Scientist: What surface does this nanobody cover on bacterial 6-carboxy-5,6,7,8-tetrahydropterin synthase?

The target: MFEIKVTEQFCASHQLRGHDGRCENLHGHNWQVDVAAESRELDKIGVVVDFEEVKRTLHDILEEFDHRNLNDCPPFDNGKNPTAELLAEHIYASLEKAFGAGRFRFTSVTVWETKDACATYRP

The starting nanobody: QVQLVESGGGLVQAGGSLRLSCAASGFTSSILSTAWYRQAPGKEREWVAAIRTSDDYTRYADSVKGRFTISRDNAKNTVYLQMNSLKPEDTAVYYCNVMSQVDDDYLDVYWGQGTQVTVSA

Here is the predicted structure of the unmutated complex.
């Protein structure tokens, strides 16, 4: 079994509803997103999947959020809180939709809100 | 004191052009990115365009691609929105939005007061 990981970053603001104090104020973060994929088999050149293909696709997914308020972006534009957990789940679903079924599978998406706090989604 | 001042709004006929300016002052920390938003009467504020300070990478909403251009003059600490081929549906108050570094973990978000753009048929 072989695993690869890729990382991308973006900046965005968010506001969580129902929290008191600072959590209810609009704040921005430099978000980091780590994506893991695995396969038992390598392709003809010996890789799980091209790093640049995954990074480019992840970059395109994250561009919908970059320099925006997450609360204004689907799927968070209807009252759903843009938490690190729900962002990780959404990015995972977007990657699965973009690549579909195949030799490799995505195993996790980790979203770092700060350098020392993250949330991970595993299907 | 941090200020964002938009200017360049006005009344223009459809097909015309305007150039908006967002002048930033009073920032003691790094500006990471600048965006334009707009809000039409009775509608929610919507994102229009953004520019990243580090490399001038630009992004546009689909509704304005090919018509609007965002740019930055670092020497003047000013971001511009060149609006060409204006349509009546571009009528809105246009707001400048800045994300600025506070510390390793947090960014502050700042808004300007807005400038009115009115596009007549």

Colleague: It spans the target's strand residues C11 to S13 and H27 to N30, the acidic helix residue E63, and the loop from D66 to N69. Numbering is sequential along each chain, with no antibody scheme. Every structure and outcome here is computed, with no laboratory measurement behind it.

Scientist: Each mutant is compared with the best design so far, the template. The binder's V109, in CDR3, rests against the target's L26. Does V109R help, hurt, or do nothing?

Colleague: It is predicted to hurt badly. No reliable binding pose emerges, so there are no contacts to explain why.

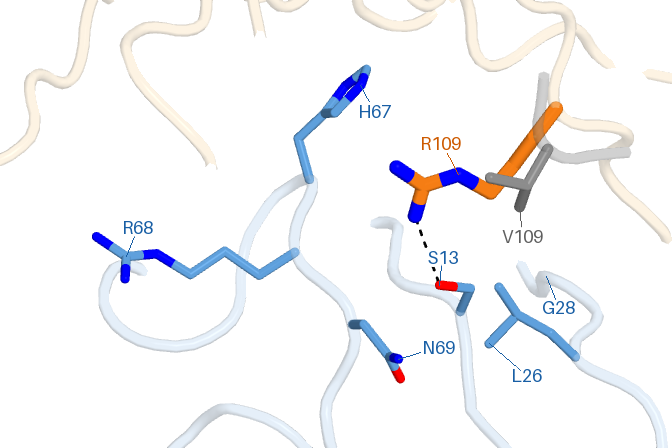
V109R, with the old side chain gray, the new one orange, and target residues including S13, L26 and H67 blue. Throughout, dashed lines are the polar contacts of just the one model drawn; some don't hold up in repeat predictions, and the text doesn't count them.

Scientist: Y57K/V109R pairs that swap with one in CDR2, where the binder's Y57 lies against the target's E63. My budget covers only improvements. Does it qualify?

Colleague: It qualifies; predicted binding goes up, and this becomes the template. K57 forms a salt bridge with E63, while R109 touches the target's L26 and hydrogen-bonds to S13. Since V109R fails alone, Y57K makes the difference, perhaps by securing a pose that accommodates the arginine.

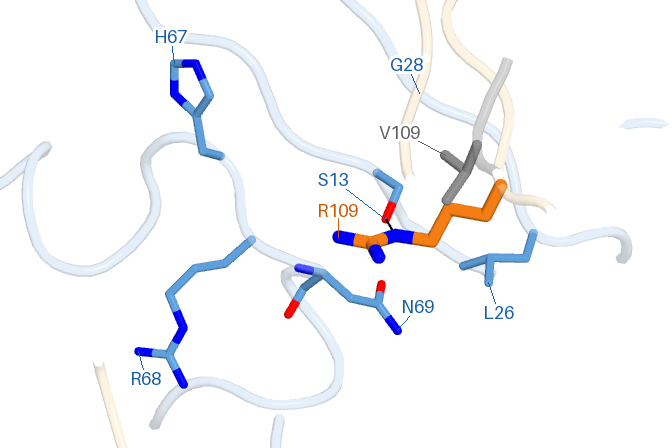
V109R within Y57K/V109R, with target residues including S13, L26 and H67.

Scientist: The binder's D105, in CDR3, now only grazes the target's G28 to N30 and K115. After D105N, is binding more or less avid?

Colleague: Much less, by prediction, with no dependable pose. The swap removes a negative charge near K115, but such faint contacts don't explain so large a drop.

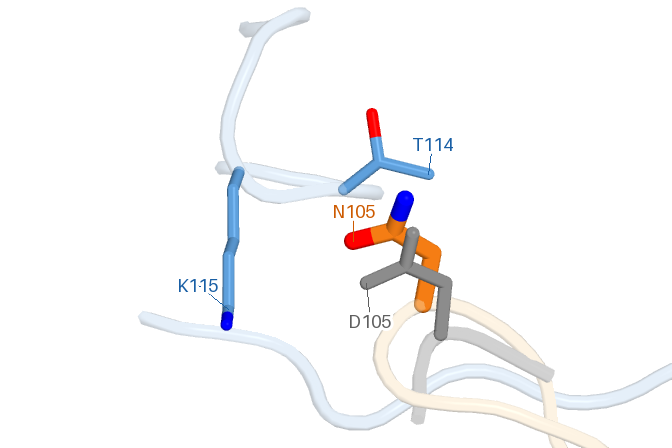
D105N beside the target's T114 and K115.

Scientist: The binder's L107, also in CDR3, nestles against the target's C11, G28 and H29 and shares a backbone hydrogen bond with G28. Does L107I leave binding intact?

Colleague: No, predicted binding is severely impaired, and the pose becomes uncertain. Isoleucine branches closer to the backbone, which may crowd that pairing.

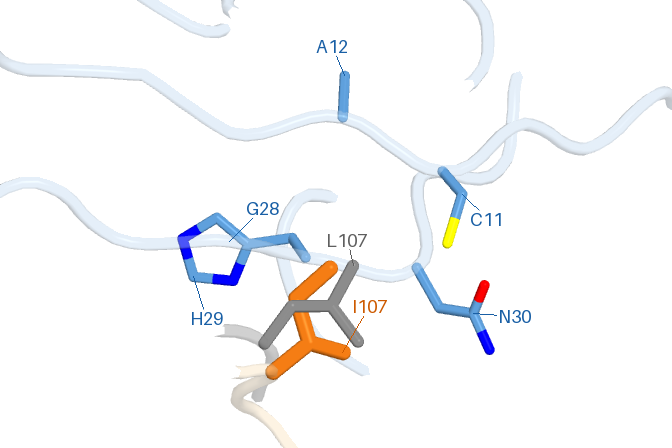
L107I with target residues including C11, G28 and H29.

Scientist: The binder's L32, in CDR1, brushes the target's C11 and H67, and its Y106, in CDR3, leans on H29 and T114. How do you rate L32F/Y106T?

Colleague: It hurts greatly in the prediction, leaving no trustworthy pose. Phenylalanine adds bulk and threonine gives up a ring, and either could be responsible.

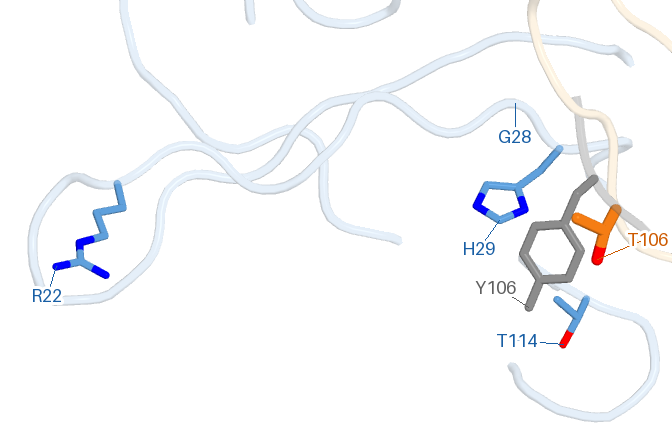
Y106T within L32F/Y106T, with the target's R22, G28, H29 and T114.

Scientist: L32M/R109F changes the same lightly engaged leucine, plus the arginine that contacts the target's S13 and L26. Is it worth my budget?

Colleague: It isn't; expected binding goes down, and the pose is unreliable. Phenylalanine's side chain cannot hydrogen-bond to S13, which may matter, but the swaps can't be separated.

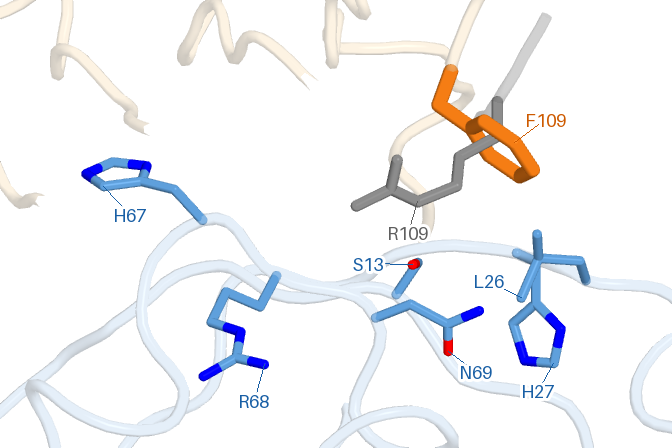
R109F within L32M/R109F, with target residues including S13, L26 and H67.

Scientist: The binder's R52, in CDR2, forms salt bridges with the target's E63 and D66 and touches H67. Its M99, in CDR3, covers C11 to S13 and H67. Does R52I/M99L bind more or less avidly?

Colleague: More avidly, the prediction says, so both swaps enter the template. I52 and L99 each sit against H67, and the binder's R59 picks up a salt bridge and a hydrogen bond to D66's backbone. Compact nonpolar side chains may suit the histidine ring while R59 takes over the acid, though neither swap can claim the gain alone.

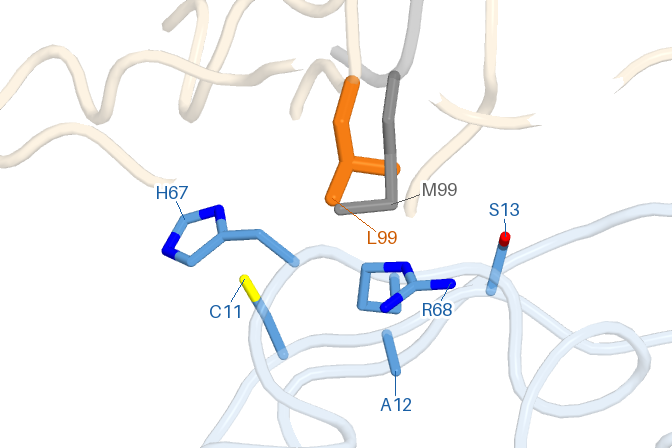
M99L within R52I/M99L, with target residues including C11, S13 and H67.

Scientist: I52R/R109V restores starting residues. The binder's I52 touches the target's H67, and R109, besides contacting S13 and L26, now hydrogen-bonds to the backbone of H67 and R68. Does binding survive?

Colleague: No, modelled binding falls steeply. R52 regains its salt bridge to D66, but R59 loses its backbone bond there, and V109 merely touches the target's L26 and H27. The salt bridge apparently cannot make up for the lost hydrogen bonds.

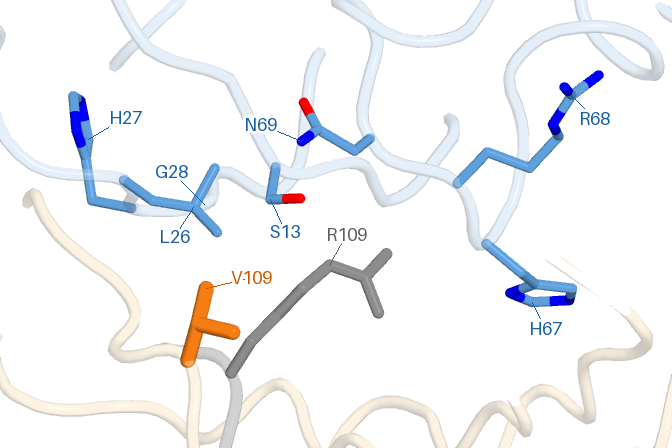
R109V within I52R/R109V, with target residues including L26, H27 and H67.

Scientist: The binder's Y106 currently lies against the target's R22, H27 and H29. Is Y106N helpful, harmful or neutral?

Colleague: Very harmful, as predicted. N106 hardly reaches G28 and H29, and the binder's D104 loses its salt bridge to the target's K115. A broad ring probably fills this histidine-lined surface as a small amide cannot, which also fits the mutant carrying threonine here.

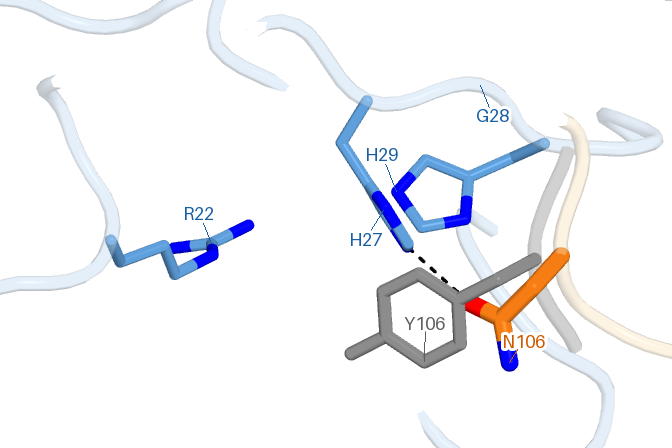
Y106N with the target's R22, H27, G28 and H29.

Scientist: The binder's D105 now hydrogen-bonds through its backbone to the target's H29 and rests on T114. Should I spend anything on D105W?

Colleague: No; computed binding goes down. W105 spreads over the target's Q32 and W112 to K115, and its backbone pairs with N30. But the binder's Q101 loses its hydrogen bond to N30, and D104 its salt bridge to K115. The bulky ring seems to gain surface by displacing its neighbors.

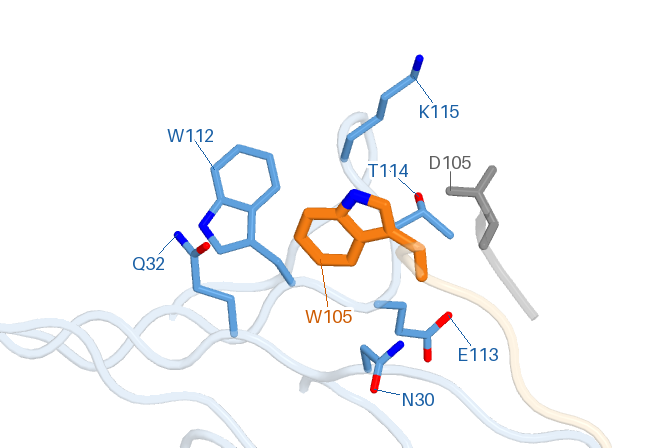
D105W with target residues including N30, W112 and K115.

Scientist: The binder's R59, in CDR2, engages the target's D66 through both charge and a backbone hydrogen bond. After R59K, is binding tighter or weaker?

Colleague: Tighter, according to the prediction, and this is the new template. K59 hydrogen-bonds to the backbones of E63 and D66, and its salt bridge goes to E63. Lysine keeps the charge, and its smaller tip may fit better between those carbonyls.

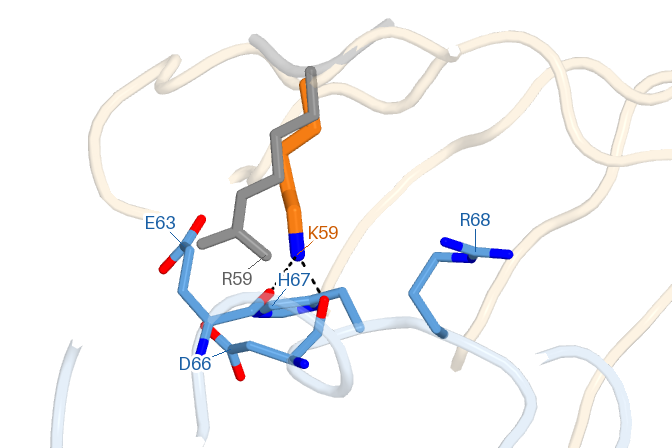
R59K with the target's E63, D66, H67 and R68.

Scientist: The binder's R109 still contacts the target's S13, L26 and the backbone of H67 and R68. Does R109Y preserve binding?

Colleague: No, it is predicted to impair it greatly. Y109 keeps the S13 and L26 contacts, but its backbone partners shift to R68 and N69. Contacts alone hardly explain the size of the loss; arginine's charge and flexible reach may suit these carbonyls better.

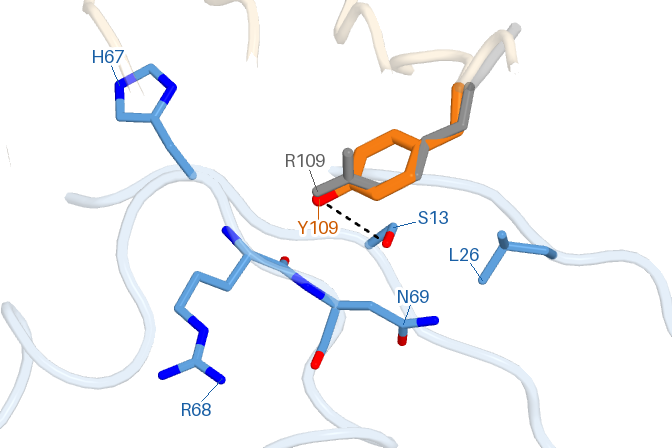
R109Y with target residues including S13, R68 and N69.

Scientist: On this template, the binder's D105 keeps its backbone bond to the target's H29 and its contact with T114. How does D105N rate here?

Colleague: Neutral, by prediction, so the template stays. N105 makes the same contacts, suggesting the charge is dispensable here. The earlier collapse with this swap may reflect a template in which this residue was loosely seated.

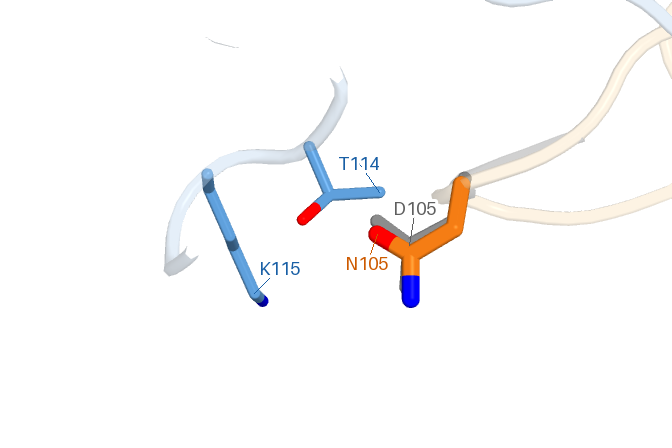
D105N beside the target's T114 and K115.

Scientist: Take R109V alone, replacing the arginine that links the target's S13, L26, H67 and R68. Does it earn a place in the budget?

Colleague: It doesn't; predicted binding drops. V109 touches L26 and H27 without hydrogen bonds, and new contacts from the binder's framework residues Y37 and R45 to the target's D72 don't compensate. Arginine's network appears valuable in this setting, though it failed in the starting design.

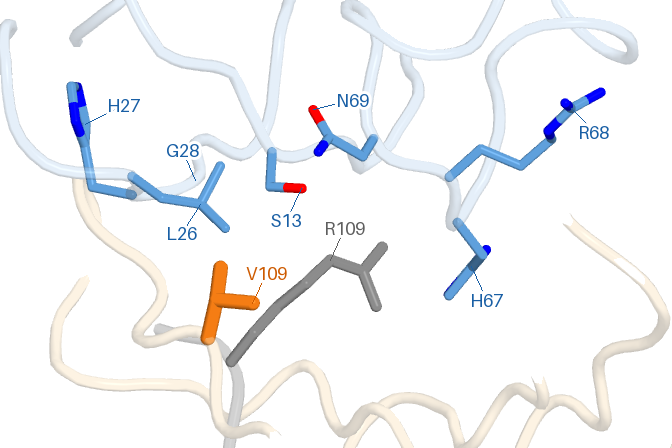
R109V with target residues including S13, L26 and H27.

Scientist: The binder's S33, in CDR1, sits against the target's H67 and hydrogen-bonds to it, while L99 only skims C11 and H67. Does S33Q/L99I raise or lower avidity?

Colleague: It is expected to lower it sharply, with no credible pose. A longer glutamine or a differently branched isoleucine could crowd H67, but the blame can't be assigned.

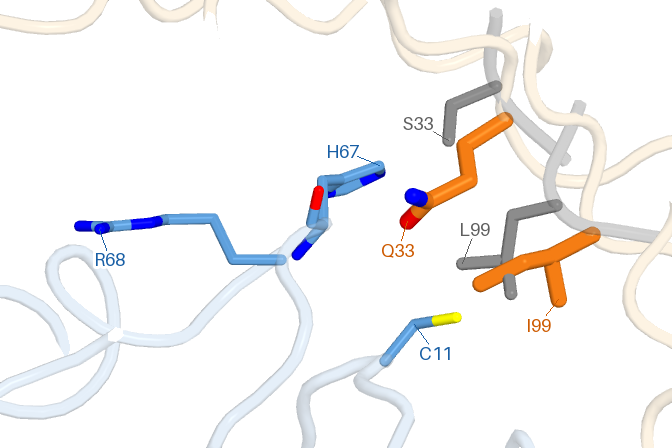
S33Q/L99I with the target's C11, H67 and R68.

Scientist: Which design comes out best overall?

Colleague: The one carrying R52I/Y57K/R59K/M99L/V109R. It is predicted to bind far better than the start, with a confidently modelled interface.

Its sequence: QVQLVESGGGLVQAGGSLRLSCAASGFTSSILSTAWYRQAPGKEREWVAAIITSDDKTKYADSVKGRFTISRDNAKNTVYLQMNSLKPEDTAVYYCNVLSQVDDDYLDRYWGQGTQVTVSA

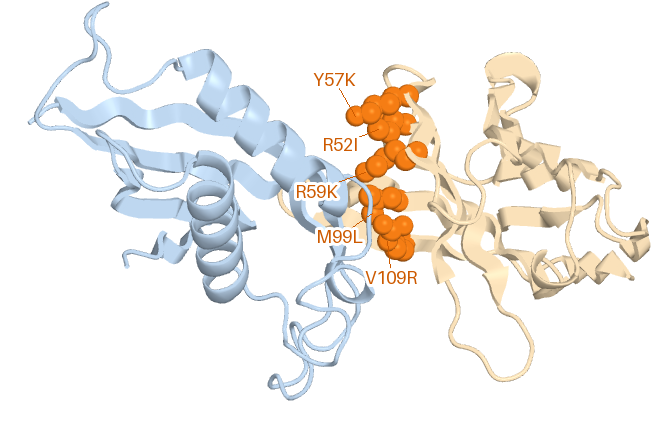
The final complex, with the target pale blue, the binder pale orange, and side chains that differ from the start as orange spheres.

Scientist: So what does this target want from a binder?

Colleague: The predictions favor lysines at binder positions 57 and 59, facing the target's E63. Around the target's H67, they favor a small hydrogen-bonding S33 and the nonpolar pair I52 and L99, though none is tested alone. In CDR3, they favor an aromatic Y106 on the target's H27 and H29, L107 paired with G28, and a modest aspartate or asparagine at 105. With K57 present, arginine is preferred at 109, reaching the target's S13 and the backbone of H67 and R68.

They disfavor small polar residues at 106, isoleucine at 107, tryptophan at 105, and valine or aromatics in place of an established R109. Avoid judging a swap by how much it touches, or assuming that its predicted effect carries over to another template.